# Side-chain changes in a minibinder against a GNAT acetyltransferase

Our target is a GNAT family acetyltransferase from Motilibacter, or possibly one domain of it: MQTAPHPLLVEAAGLDDPAVAGLVRAAEDELRERYPEDDDLGPQVVALRWLLARRGDDPVGVVAVCPAGPGAGELKRMYVAAGARRTGVARALLVAAEDAARELGLRVLRLETGTRQPEAMALYEACGYDPIEGFGYWAGHPLSRCYEKSL

Our starting binder, and first lead, has 90 residues: NPIEKLKDAFAKFLKASNSSKTDHKEIRKIYKEFDKALEDFAEKSDGEDLKELVKWMKDDLSPGEKNALAQLFMYYIEDDDFKEKLTLGR

Structure prediction before any mutation:
Amino acid sequence: MQTAPHPLLVEAAGLDDPAVAGLVRAAEDELRERYPEDDDLGPQVVALRWLLARRGDDPVGVVAVCPAGPGAGELKRMYVAAGARRTGVARALLVAAEDAARELGLRVLRLETGTRQPEAMALYEACGYDPIEGFGYWAGHPLSRCYEKSL
Amino acid sequence: NPIEKLKDAFAKFLKASNSSKTDHKEIRKIYKEFDKALEDFAEKSDGEDLKELVKWMKDDLSPGEKNALAQLFMYYIEDDDFKEKLTLGR
């Protein structure tokens, strides 16, 4: 029987939860730090579903599933707190987001990340996302990399 | 009235988007209604309807909400002049 230090749970949440709002602010701060030449972070996130990861009682990660056209969704604001990285949180968030997207009737899930986030690109490729041409707000941005997965 | 349906559906969608308590079945209904309202407006509207929509977006939505709605319309609209008006020449 294996022992685990703290259970990792992912559940539905919303911006009305201070834990979600705090992690979103941290995500935005990190994006500004990594891309100081960018003037903005894009449009306001309007999500079909926010997901919050907790390890024990600690909020450790978030992601939003957002609408991206008929039958399509987009992941925005994927973020894992620095102290919880490389412990499976991002993969757990992806699995939960894909499950939520299927329950919402979406057939494809897309995302955008940047070339200064090589750990994110590696994760998405390992999870079966394929690179695609840029889409939406970030289409044509030189530091942008876009991916999709059929659900 | 396509414009009024779109306004109502977007308001419901924004409220659900912020809430942790709305279940998946309810969110799916709200999104399908909103998605249909977007599609109907994009298909059925004329230039006067577009002008009314743009004025409402400018007058009644925050900049973030306006940009979010404009981005969602990009999936349904082929007309480059219409797209430009929705983004207001970012």

The site centres on the target's stretch from Pro43 to Trp50, together with its loop around Leu15, its segment from Pro67 to Gly71 and its helix ending at Leu104. The binder faces it with helices 1, 2 and 4. All the structures and binding outcomes here are computed, not measured.

## Round 1

For the binder carrying phenylalanine 13 to isoleucine and arginine 28 to tyrosine, predicted association is disfavored relative to the start. In helix 1, Ile13 keeps target Val46 but gives up Leu48 and Pro67. In helix 2, Tyr28 loses arginine's hydrogen bond to the target's Glu103 backbone and only grazes Leu104. Either change could be responsible.

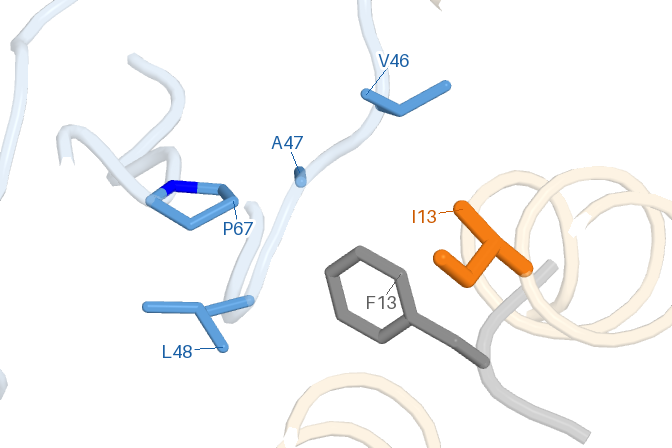
Phenylalanine 13 (gray) to isoleucine (orange), with target Val46, Leu48 and Pro67 in blue. Here and below, any dashes link polar atoms that lie close in one sampled model; the text follows the consensus of the predictions, so the two can differ.

## Round 2

Phenylalanine 13 to leucine is computed to be favorable, and becomes the current lead. Leu13 also keeps only target Val46, but binder Ser17 gains contacts with target Ala47 and Trp50, and binder Tyr31 reaches target Leu106. Perhaps removing the ring lets these neighbors settle closer.

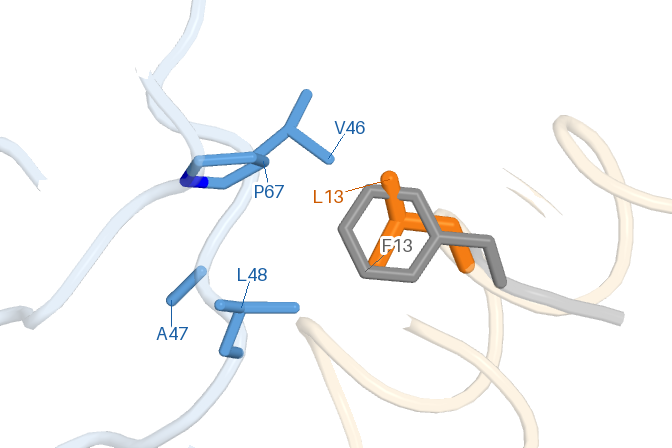
Phenylalanine 13 to leucine, beside target Val46, Leu48 and Pro67.

## Round 3

If we change isoleucine 27 to tyrosine, the complex is expected to form far less readily. In the current lead, this helix 2 residue rests against target Leu48 and Leu104. The variant cannot be placed reliably, so we can only infer that a large, polar-tipped ring fits those leucines poorly.

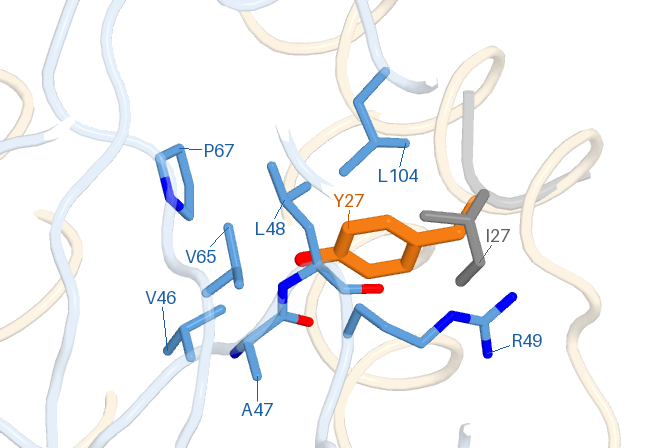
Isoleucine 27 to tyrosine, laid onto the earlier pose near target Leu48 and Leu104.

## Round 4

Under serine 17 to asparagine and lysine 55 to aspartate, predicted binding is greatly impaired. Binder Ser17, in helix 1, hydrogen-bonds with target Ala47 and Trp50, while binder Lys55, in helix 3, has no lasting target contact. No dependable bound arrangement emerges, and we cannot separate the larger side chain from the charge reversal.

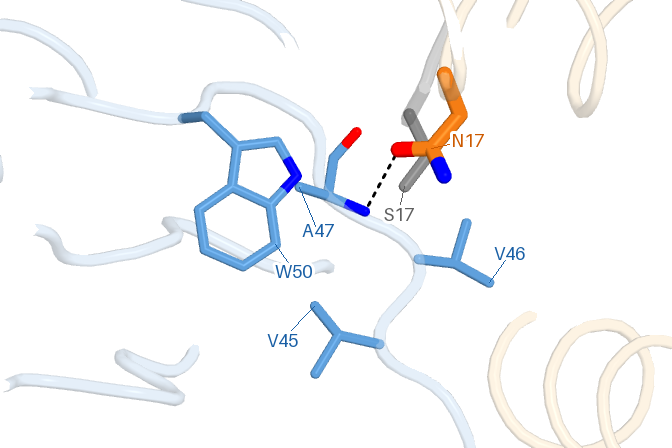
Serine 17 to asparagine, beside target Val46, Ala47 and Trp50.

## Round 5

With alanine 68 to glutamine, modelled association is disfavored relative to the current lead. This helix 4 alanine merely brushes target Pro43, Gln44 and Val46. Glutamine presses against that valine and bonds to its backbone, but binder Asn67 and Gln71 lose target Pro43, and binder Tyr75 loses target Gly136. The added bulk may displace the helix.

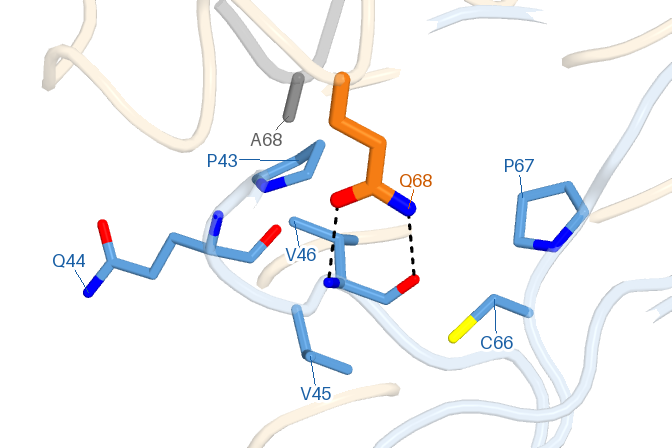
Alanine 68 to glutamine, beside target Pro43, Gln44 and Val46.

## Round 6

Asparagine 18 to glutamine, with serine 19 to asparagine, is predicted to be unfavorable. At the end of helix 1, Gln18 keeps the backbone bond to target Asp16 and adds packing and a backbone bond with target Leu15. Binder loop residue 19 skims the target either way, while binder Tyr75 loses target Gly136. These contacts offer no clear explanation.

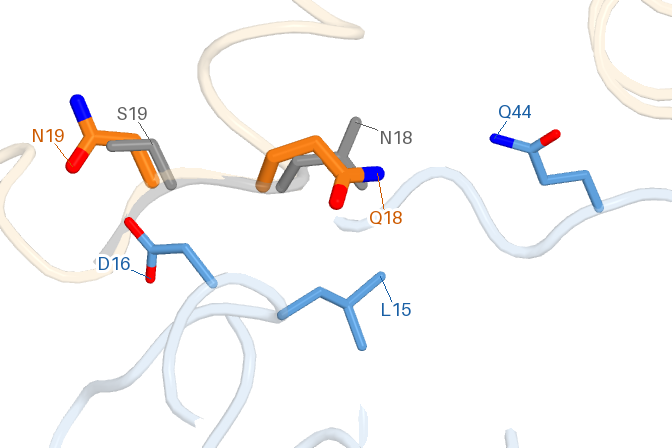
Asparagine 18 to glutamine and serine 19 to asparagine, near target Leu15, Asp16 and Gln44.

## Round 7

If we change asparagine 18 to glutamine alone, the complex is expected to form about as readily, and the current lead stays. We see the same gains at target Leu15 and the same loss at target Gly136, plus a bond from binder Ser20 to target Gly14. That suggests the previous setback involves binder Asn19, alone or in combination.

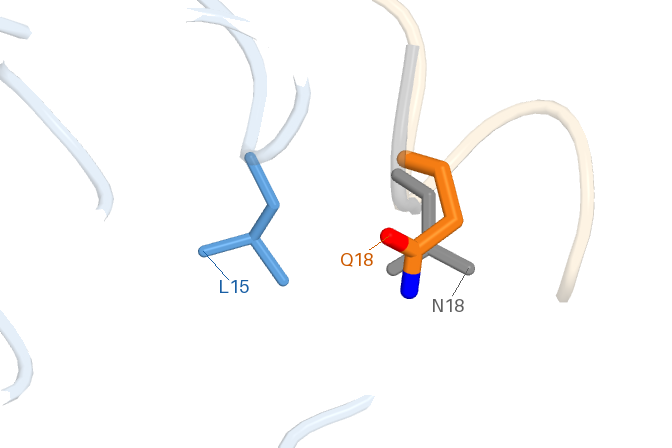
Asparagine 18 to glutamine, beside target Leu15.

## Round 8

Under leucine 14 to methionine and tyrosine 75 to arginine, computed binding is severely impaired. In helix 1, Met14 meets target Val46 as leucine does. In helix 4, Arg75 keeps target Ala68 and forms a salt bridge with Glu74, but leaves the target's Gly69 and Gly136. A flat ring may suit that glycine-rich surface better, although methionine could share the blame.

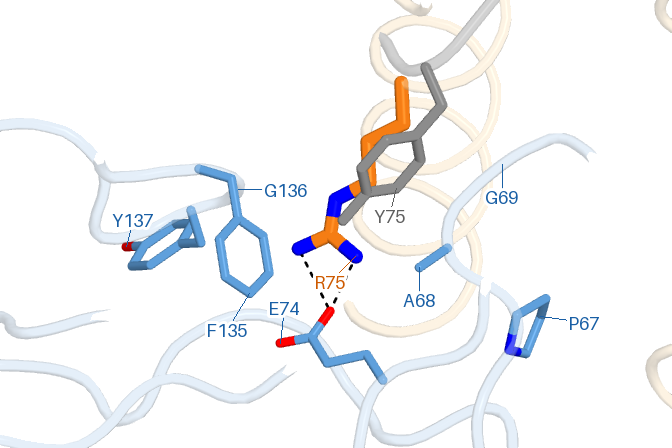
Tyrosine 75 to arginine, beside target Ala68, Gly69, Glu74 and Gly136.

## Round 9

For the binder carrying serine 17 to asparagine and histidine 24 to isoleucine, predicted association is favored, and both changes join Leu13 in the current lead. Asn17 adds a hydrogen bond to target Trp50 and a backbone bond with target Leu15. In helix 2, where histidine hardly reaches the surface, Ile24 nestles against target Arg49, Ala100, Glu103 and Leu104, plausibly covering their nonpolar carbons.

Binder Leu13 also gains target Leu48, though binder Ser20 loses its bonds to target Asp16. Neither change earns sole credit, but Asn17, part of round 4's poor pair, is evidently acceptable in this company.

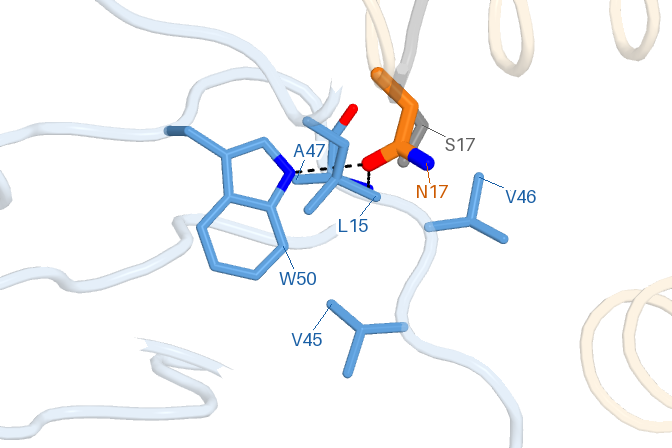
Serine 17 to asparagine, beside target Leu15, Val46, Ala47 and Trp50.

## Round 10

Leucine 13 to glutamine, with glutamine 71 to methionine, is modelled as strongly unfavorable. Gln13 trades packing against target Val46 and Leu48 for a bond to the Ala47 backbone. Met71, in helix 4, keeps target Pro43 and adds Gly136 and Tyr137. Placing an amide on a hydrophobic patch is a plausible cost, though this pair does not isolate it.

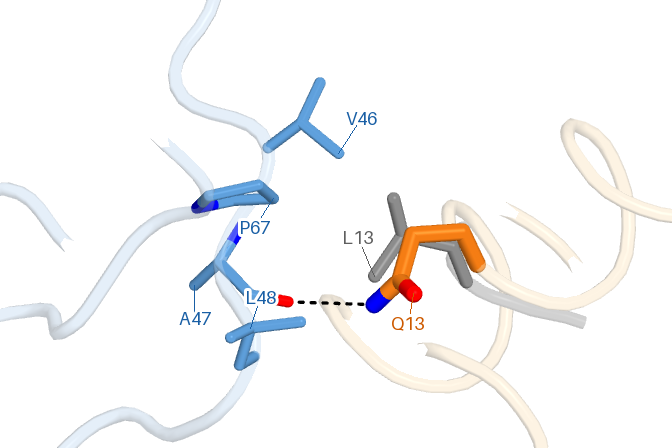
Leucine 13 to glutamine, beside target Val46, Ala47 and Leu48.

## Round 11

If we change isoleucine 24 to glycine, the complex is predicted to form much less readily, and the binder's placement becomes uncertain. Glycine has no side chain to cover the patch around target Ala100 and Leu104, and it may also loosen helix 2.

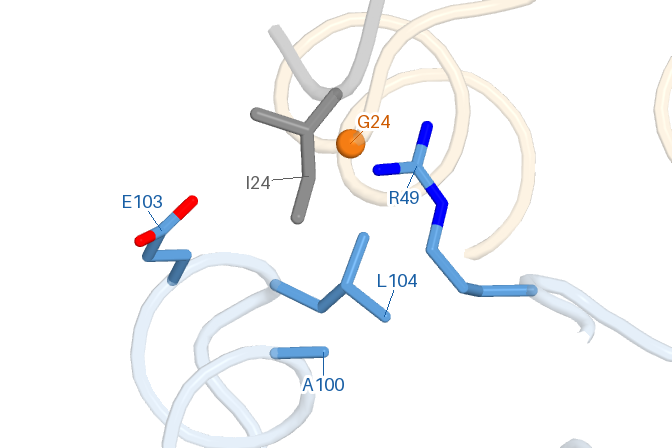
Isoleucine 24 to glycine, laid onto the earlier pose near target Arg49, Ala100, Glu103 and Leu104.

## Round 12

Under leucine 13 to phenylalanine, restoring the starting residue, predicted binding is greatly impaired. The ring touches more of the target, adding Ala47 and Pro67. Yet binder Asn17 and Asn18 lose their backbone bonds with target Leu15, and binder Tyr31 loses its bond to target Gly71. As round 2 suggests, the ring may hold its neighbors away.

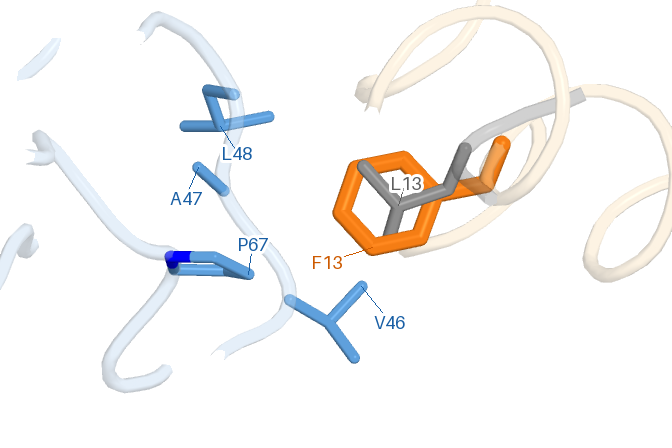
Leucine 13 to phenylalanine, beside target Val46, Ala47, Leu48 and Pro67.

## Round 13

With asparagine 17 to aspartate, computed association is disfavored relative to the current lead. Asp17 still bonds to target Ala47 and Trp50, but its backbone lets go of the target's Leu15 and Trp50, and binder Leu13 loses target Leu48. The shapes are similar, so the cost may come from partly burying a charge or losing the amide donor.

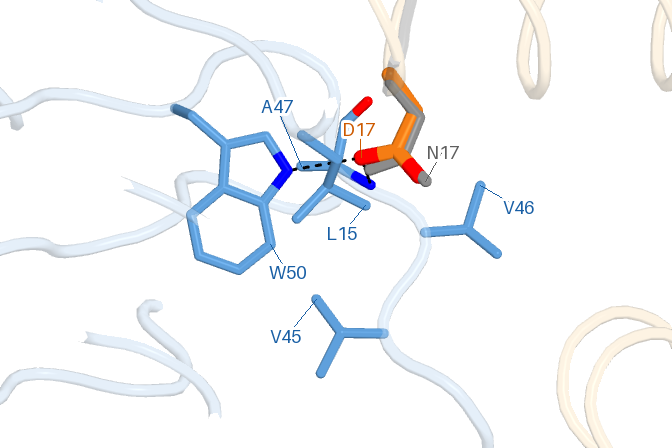
Asparagine 17 to aspartate, beside target Leu15, Ala47 and Trp50.

## Round 14

Glutamine 71 to leucine is unfavorable in the prediction. Glutamine lies against target Pro43, whereas leucine only grazes the target's Pro43, Gly136 and Tyr137. The shorter, branched side chain may lack the necessary reach.

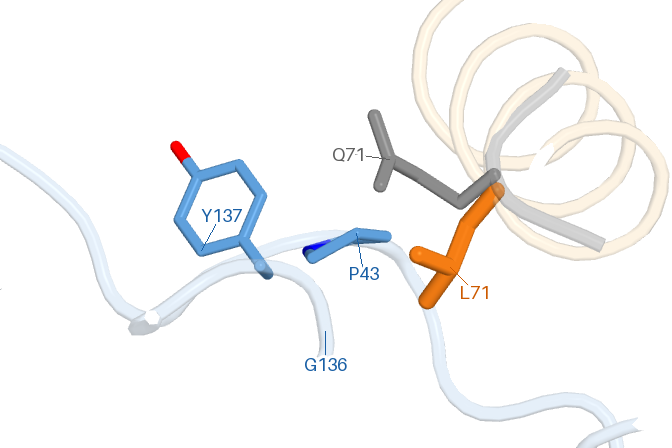
Glutamine 71 to leucine, beside target Pro43, Gly136 and Tyr137.

## Round 15

If we change asparagine 17 to phenylalanine, the complex is expected to form far less readily. The ring spreads over target Val46, Ala47, Leu48 and Pro67, but this position's hydrogen bonds to the target disappear. Binder Leu13 and Leu14 also lose their packing, suggesting that the ring crowds them out.

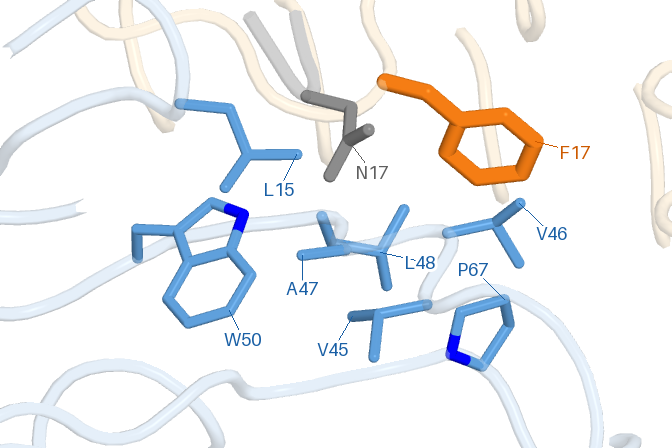
Asparagine 17 to phenylalanine, beside target Val46, Ala47, Leu48, Trp50 and Pro67.

## What this target wants

Our best design comes from round 9 and is predicted to bind far better than the start. It carries phenylalanine 13 to leucine, serine 17 to asparagine and histidine 24 to isoleucine.

Here is its sequence: NPIEKLKDAFAKLLKANNSSKTDIKEIRKIYKEFDKALEDFAEKSDGEDLKELVKWMKDDLSPGEKNALAQLFMYYIEDDDFKEKLTLGR

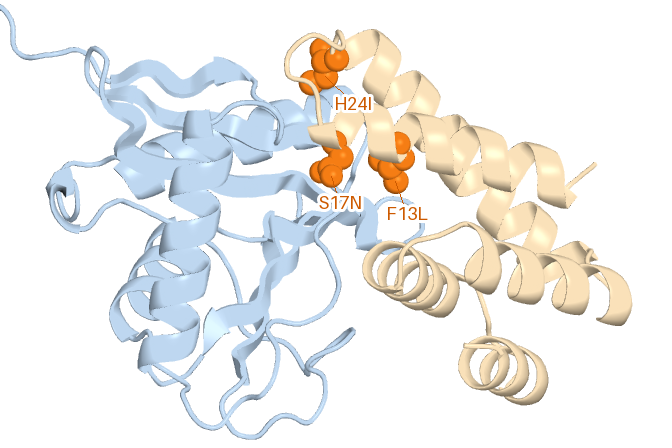
The final complex, with the target pale blue, the binder pale orange and the changed side chains as orange spheres.

On binder helix 1, the predictions favor leucine at 13, against target Val46 and Leu48, and a compact, neutral hydrogen-bonding residue at 17, facing target Ala47 and Trp50. On helix 2, they favor isoleucines at 24 and 27 around target Leu104. Binder Tyr31, never varied, extends that packing to target Pro67 and Leu106. On helix 4, they favor a small residue at 68, glutamine over leucine at 71 and, less certainly, tyrosine at 75.

They advise against aromatic rings at binder positions 13, 17 and 27, aspartate at 17 and glycine at 24. Above all, they disfavor side chains that win contacts of their own while costing their neighbors theirs.